Scientist: How does a small helical protein grip a surface where greasy side chains lie among charged ones? The target is a DUF6957 domain-containing protein from Pseudomonadaceae.

Target sequence: MDELNKLGELLYGPGEAMQGTEMSVEDAIEFVQERYPSRPFCLVRDWIWIDLELPDRLIQEVQNDQQQPVLLYAHNVVHDYAERFPAPGSYVRTTLLVSFSEGFIFQTRNTVYVLLGTGKRKRAKPEVLRGLF

Starting 80-residue minibinder: MKTELEKYLEELGEKFGLSPEAVRILHNAIQRAARENGMSEEDLLKELKKFLKEKGVEKMTKSDFYTYFFYFMQKYQPDQ

Modelled complex:
């Protein structure tokens, strides 16, 4: 399968449903500002939790760095507190997961992501994602 | 005049049979990462060479190379 087709399948194909929060945007903003003061945060919809298929040696290195071999892709950035993305409706690809909490708070080194509504969970090798670098 | 980064990435491209477009993607990724971290391209290149050597780049498959390159980049890329 050609790599372009693999990326298309990852981003737009079917996947295991995964639930985020049913909070409204306003309630989610309030929640994250109270719980994570001073942290940049984004609210996202149509997100994909991607478990990265890495060799065991790299998984250990990721975990030694206090991360997990997981990243998030979201088709729709609904709110960007730090105003780092060009506009509402932008997509995002994150760096590696540092902490997942509450069932919907996906933290990377630099940003707190609030997972709104239903998303998907998939697995992929990093080579599939190179077009997103 | 080609930079040391360009020379190295072209060398990797020849080794792994990467298209010119693929090499440009890697080049742009490294340049962006250096800028975002306030590092020179030379310093980031040194770290990349060290990392790939430690992982045994001489014995890597193309798929292994992309996996290790992706992991290396995760230390330096911002969320995008």
């Amino acid at each position: 399968m050609d790599e372009l087709n693999k990326l298309g399948e990852l981003l737009y194909g079917p996947g295991e449903a995964m639930q985020g929060t049913e909070m409204s945007v306003e309630d989610a903003i309030e929640f994250v500002q109270e719980r994570y003061p001073s942290r940049p945060f984004c609210l996202v919809r149509d997100w994909i939790w991607i478990d990265l298929e890495l060799p065991d040696r790299l998984i250990q290195e990721v975990q030694n760095d206090q991360q997990q071999p997981v990243l998030l892709y979201a088709h729709n950035v609904v709110h960007d507190y730090a105003e780092r993305f060009p506009a509402p409706g932008s997509y995002v690809r994150t760096t590696l997961l540092v902490s997942f909490s509450e069932g919907f708070i996906f933290q990377t080194r630099n940003t707190v992501y609030v997972l709104l509504g239903t998303g998907k969970r998939k697995r992929a090798k990093p080579e599939v994602l190179r077009g997103l670098f | 005049m080609k930079t040391e980064l360009e020379k190295y990435l072209e060398e990797l491209g020849e080794k792994f049979g990467l298209s010119p477009e693929a090499v440009r993607i890697l080049h742009n990724a490294i340049q962006r990462a250096a800028r975002e971290n306030g590092m020179s391209e030379e310093d980031l290149l040194k770290e990349l060479k060290k990392f790939l050597k430690e992982k045994g780049v001489e014995k890597m498959t193309k798929s292994d190379f992309y996996t290790y390159f992706f992991y290396f980049m995760q230390k330096y890329q911002p969320d995008q």

Colleague: It has to cover nonpolar surface without stranding polar groups away from water. Every structure and outcome here is a computed prediction, with no measurement behind it.

Scientist: The binder's T67, in helix 4, rests against target P126. What happens to binding with T67Q?

Colleague: It is predicted to weaken, and the variant has no reliable placement on the target. A longer polar side chain may suit this spot poorly.

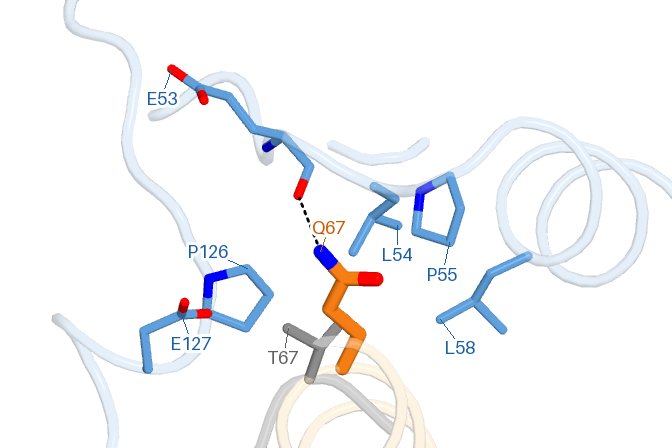
T67Q near target L54, L58 and P126, with the old side chain gray, the new one orange and target residues blue. Here and below, any dashes link polar atoms that lie close in one sampled model; the discussion ignores those that don't recur across predictions.

Scientist: Binder F69 touches target F133, and binder Y71 touches target L58, E61 and V62. True or false: F69R with Y71W costs binding.

Colleague: True, in the prediction, and again the pose is uncertain. Charge replacing an aromatic contact or a bulkier ring could be responsible; the pair can't be separated.

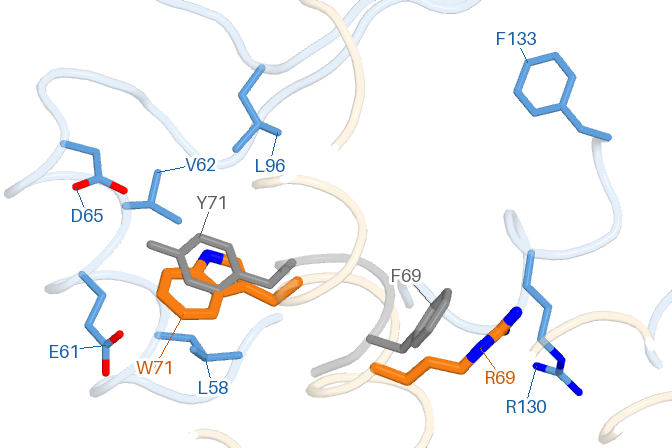
F69R and Y71W with target L58, E61, V62 and F133.

Scientist: K62, in helix 4, has no lasting target contact. Is the binder worse after K62E?

Colleague: No, it is predicted to bind better. E62 forms a salt bridge with target R130, so the charge reversal probably suits that positive neighbor. Binder Y71 also gains a hydrogen bond to target D65. This variant becomes the incumbent.

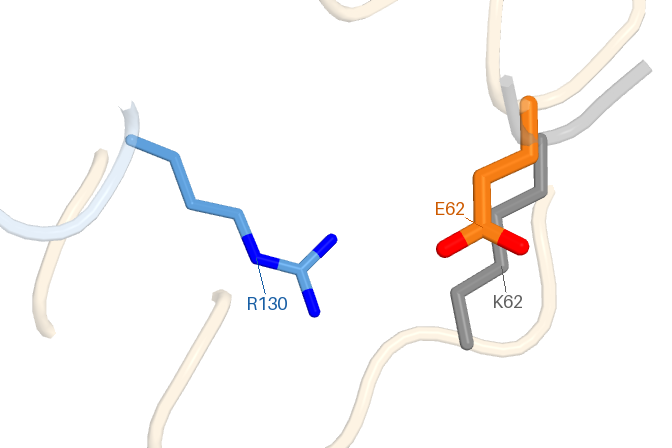
K62E with target R130.

Scientist: The binder's terminal Q80 pairs its backbone with that of target R93. Suppose we introduce Q80L?

Colleague: Predicted binding stays put, so the incumbent remains. L80 lies against target R84 and F85, and its backbone bonds to target T108 and Y113. Binder Q74 loses hydrogen bonds, perhaps offsetting those gains.

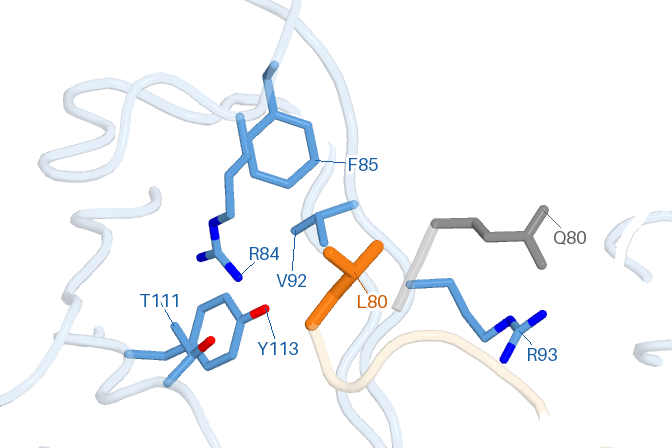
Q80L with target R84, F85 and Y113, the old binder overlaid on the new pose.

Scientist: Binder K75 only grazes target D65 and R109. Would you expect K75H to loosen the hold?

Colleague: No, the modelled hold is unchanged. H75 hydrogen-bonds to D65 while binder Q74 loses its bonds to R109, apparently an even trade. The incumbent stays.

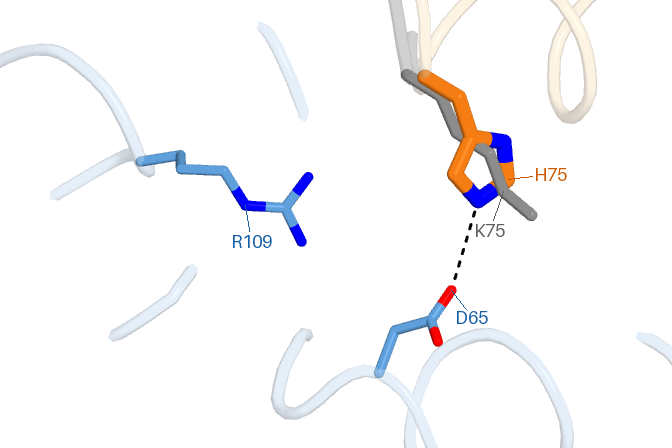
K75H with target D65 and R109.

Scientist: E6 and G13, in binder helix 1, make no steady target contact. What's the verdict on E6D with G13A?

Colleague: Favorable: much stronger predicted binding, and a new incumbent. Neither new residue engages the target, and contact shifts elsewhere don't explain the gain. Alanine may stabilize the helix better than glycine, but neither replacement is tested alone.

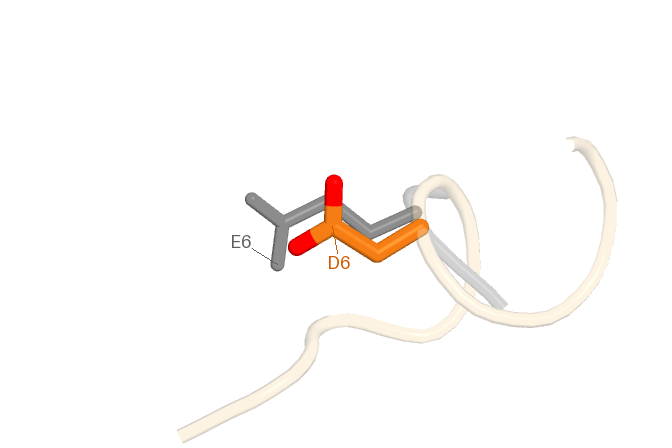
E6D, with no target residue close enough to draw.

Scientist: M60, in a binder loop, brushes target R57. What does M60K do to binding?

Colleague: Predicted binding gets weaker. K60 finds no stable partner, and binder Y68 loses its hydrogen bond to R57. Methionine may help position the neighboring helix in a way a charged residue cannot.

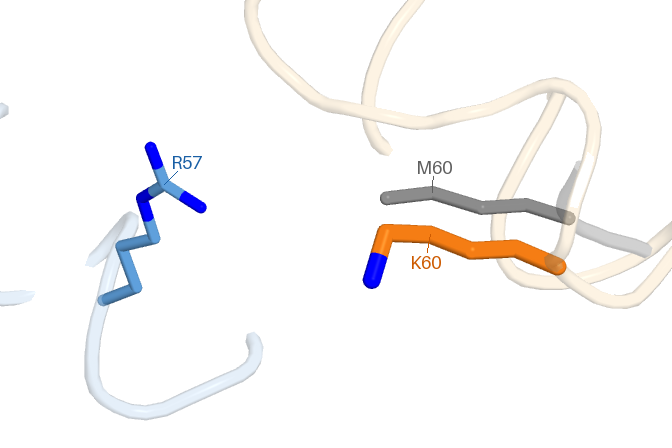
M60K with target R57.

Scientist: I25, in binder helix 2, sits against target F133. True or false: I25W sacrifices binding.

Colleague: True, and the predicted loss is large. W25 contacts target R130 and hydrogen-bonds to its backbone, but binder L26 and A29 lose F133. The big ring probably disrupts the fit around that phenylalanine.

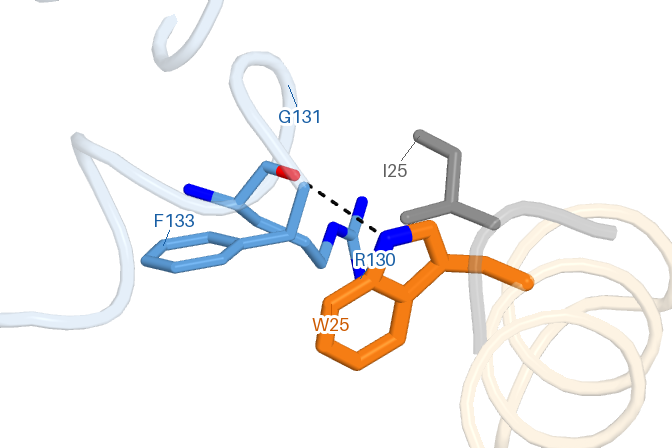
I25W with target R130, G131 and F133.

Scientist: Binder Q80 now touches target R93 and also bonds to the backbone of target L132 and F133. Is Q80M worse than the incumbent?

Colleague: No, it is predicted to bind about the same and isn't kept. M80 retains the R93 contact and backbone pairing but drops the other bonds. As with leucine, the amide seems dispensable.

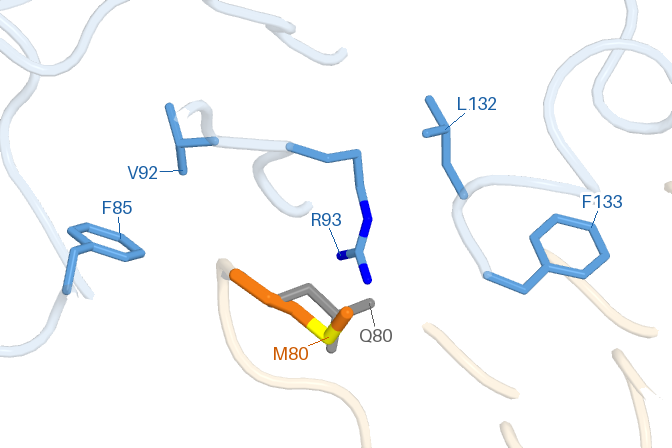
Q80M with target R93, L132 and F133.

Scientist: Binder A29 also meets target F133. Say we introduce A29P?

Colleague: Predicted binding decreases. P29 still reaches F133, but binder I25 and L26 no longer do. Proline lacks a backbone hydrogen-bond donor and likely distorts helix 2.

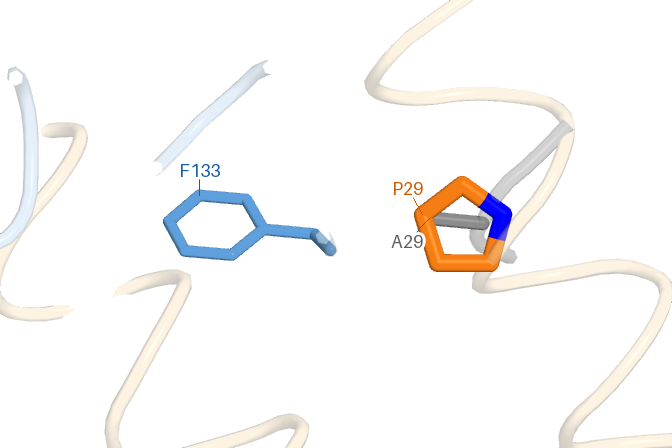
A29P with target F133.

Scientist: Binder Y68 touches target P55 and L58 and hydrogen-bonds to target R57. Binder F70 nestles among target L52, L71, L96, P126 and F133. Would Y68R with F70L loosen the hold?

Colleague: Yes, the modelled hold loosens. R68 forms a salt bridge with target E61 but sits near the like-charged R57, while L70 keeps only F133. Either repulsion or an underfilled pocket could be responsible.

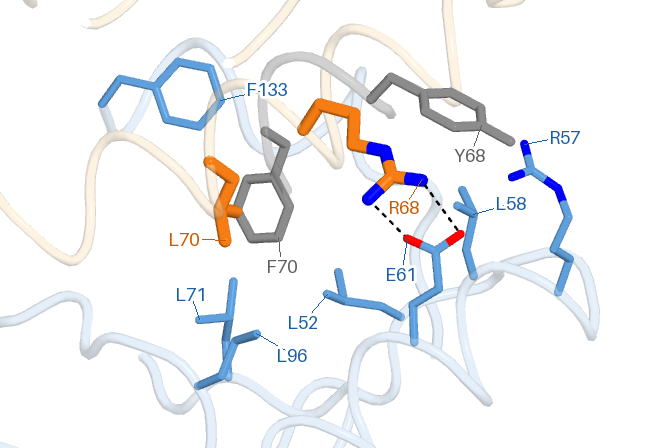
Y68R and F70L with target L52, R57, E61, L71 and F133.

Scientist: Given binder I25 against target F133, and binder F70 in that same pocket, what's the verdict on I25T with F70Y?

Colleague: Unfavorable: weaker predicted binding. Y70 keeps the ring's contacts, while T25 merely skims target R130 and G131. Lost nonpolar contact or a hydroxyl in greasy surroundings might explain it, but neither is isolated.

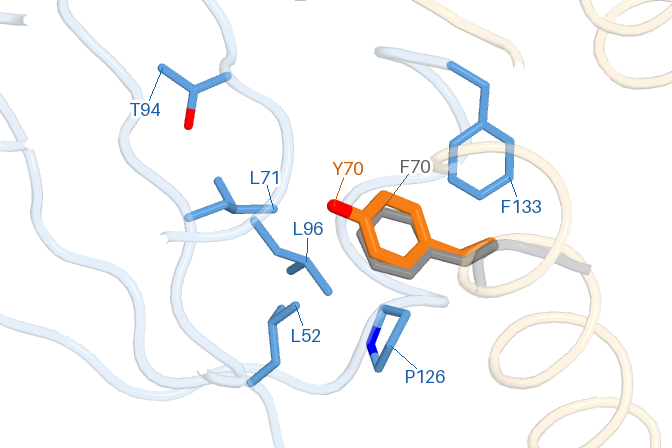
F70Y with target L52, L71, L96, P126 and F133.

Scientist: Binder L26 leans on target F133 too. What happens if we go with L26Q?

Colleague: Binding weakens in the model. Q26 has no persistent contact, and binder I25, A29 and F69 all lose F133. Leucine probably holds together a hydrophobic cluster that glutamine can't support.

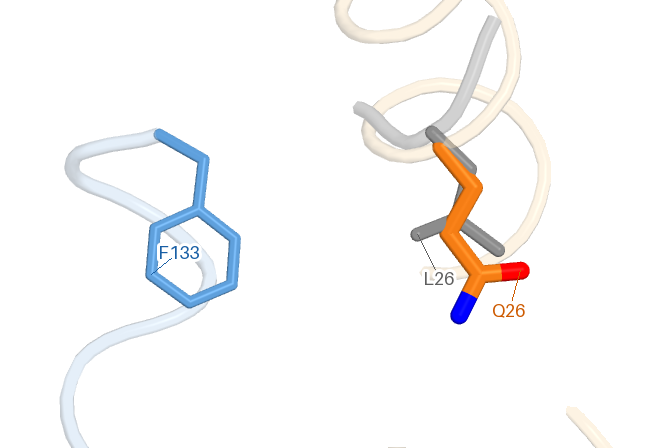
L26Q with target F133.

Scientist: Q77, in the binder's tail, lightly touches target R93, T95 and F133. True or false: Q77F costs binding.

Colleague: True, predicted binding falls sharply. F77 settles against F133, while binder I25 and L26 lose it. The added ring may compete with the existing cluster instead of extending it.

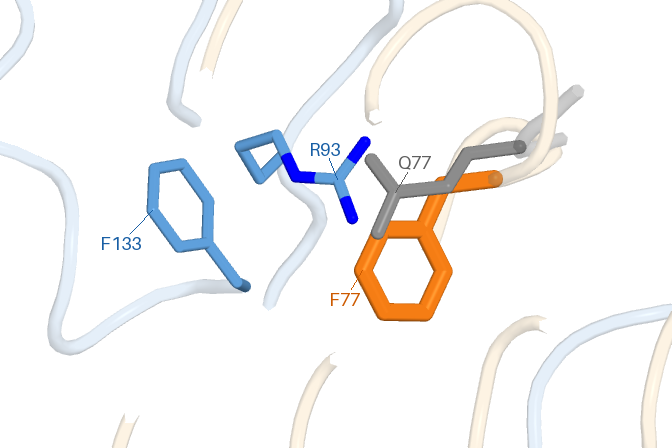
Q77F with target R93 and F133.

Scientist: Binder M60 grazes target R57, and binder S63 hydrogen-bonds to target E127. Is the binder worse after M60E with S63Y?

Colleague: Yes, it is predicted to bind far worse. E60 finds no steady partner, Y63 bonds to R57 instead of E127, and binder I25 and L26 lose target F133. Either replacement may unseat the binder, though both charges at position 60 now accompany losses.

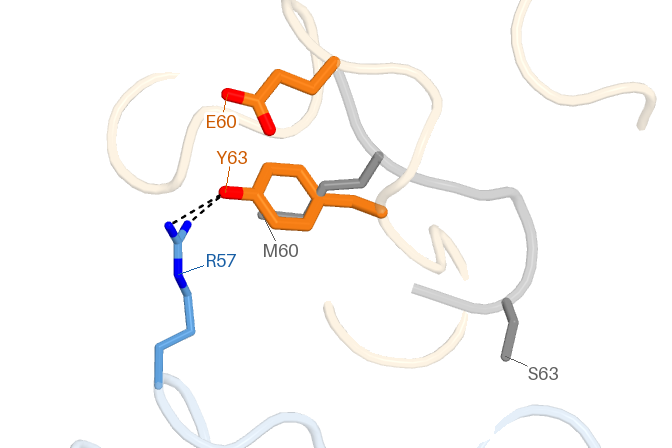
M60E and S63Y with target R57, the old binder overlaid on the new pose.

Scientist: Return to binder T67, against target P126. Suppose we introduce T67F?

Colleague: Predicted binding increases, making this the incumbent. F67 reaches target L52, L54, V62 and L96, and binder D64 gains a salt bridge with target R57, although binder I25 and A29 leave target F133. The ring likely fills a hydrophobic hollow, which would also explain why glutamine fares poorly.

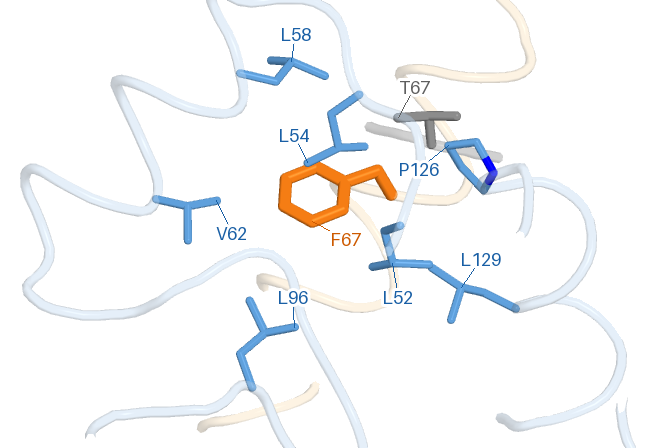
T67F with target L52, L54, V62 and L96.

Scientist: Binder D64 has that bridge to R57. Binder Y71 touches target V62, D65 and L96, hydrogen-bonding to D65. Would you expect D64E with Y71F to loosen the hold?

Colleague: No, the computed hold is about the same, and the incumbent stays. E64 keeps the bridge and adds target L58, while F71 preserves the ring's contacts. The hydroxyl looks dispensable, unless D64E compensates for it.

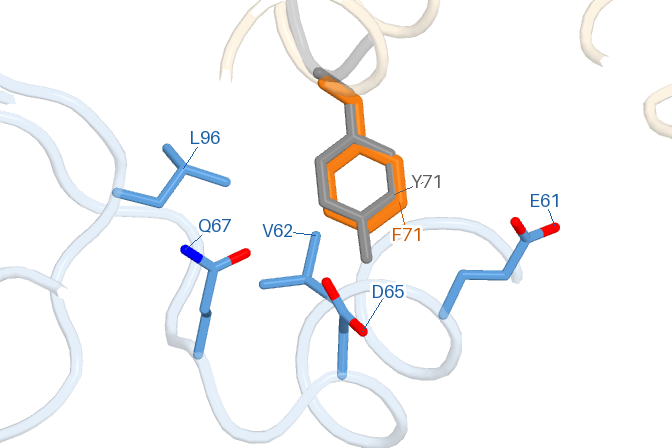
Y71F with target V62, D65 and L96.

Scientist: And with binder Y71 making those same contacts, what's the verdict on Y71E?

Colleague: Unfavorable: predicted binding is weaker. E71 scarcely reaches target V62 and L96. Removing the ring probably uncovers that nonpolar patch, and an acid is a poor neighbor for target D65.

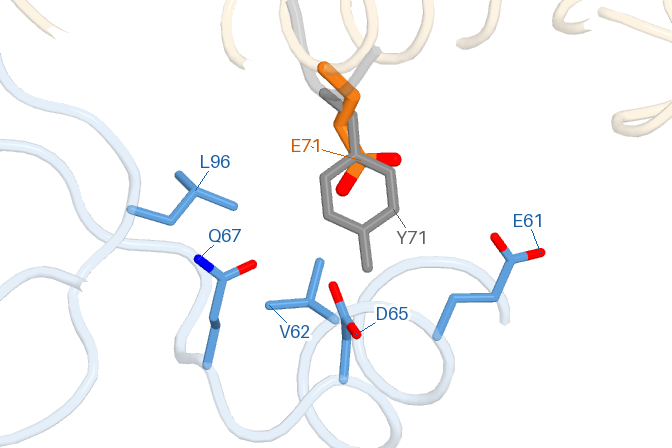
Y71E with target E61, V62, D65 and L96.

Scientist: Which design is best overall?

Colleague: The one carrying E6D, G13A, K62E and T67F, with a confidently modelled interface and far better predicted binding than the start.

Final sequence: MKTELDKYLEELAEKFGLSPEAVRILHNAIQRAARENGMSEEDLLKELKKFLKEKGVEKMTESDFYFYFFYFMQKYQPDQ

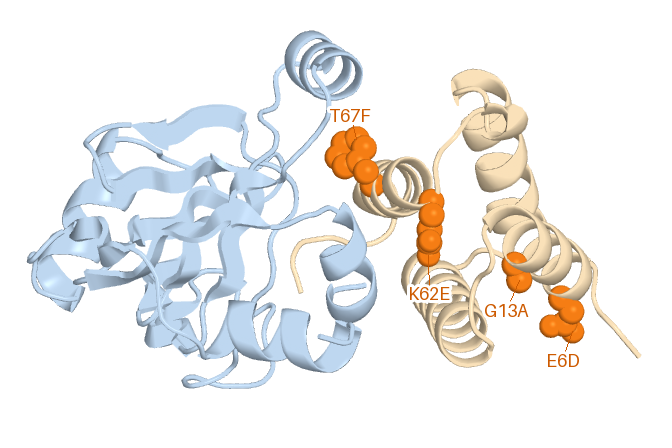
The final complex, with the target pale blue, the binder pale orange and side chains that differ from the start as orange spheres.

Scientist: So what does this target want from a binder?

Colleague: The predictions favor an aromatic face on helix 4. Binder F67 and F70 cover the hydrophobic patch around target L52, L54, L71 and L96, with Y68 beside target L58 and tyrosine or phenylalanine at binder position 71 over target V62. Target F133 suits nonpolar company, supplied by binder L26, Y66, F69 and F70.

Around that core, the models favor binder acids facing target arginines and binder K55 facing target E61. Binder position 64 pairs with target R57, and glutamate helps at binder position 62, although its bridge to target R130 is not among the final contacts. In the tail, binder D79 hydrogen-bonds to target T95, T108 and Y113, though no variant tests it, while binder position 80 tolerates leucine or methionine. The helix 1 pair is worth keeping despite lacking direct contacts.

The predictions disfavor glutamine at binder positions 26 and 67, charge at 60, an acid at 71, proline at 29, and big rings at 25 or 77, where they appear to crowd target F133.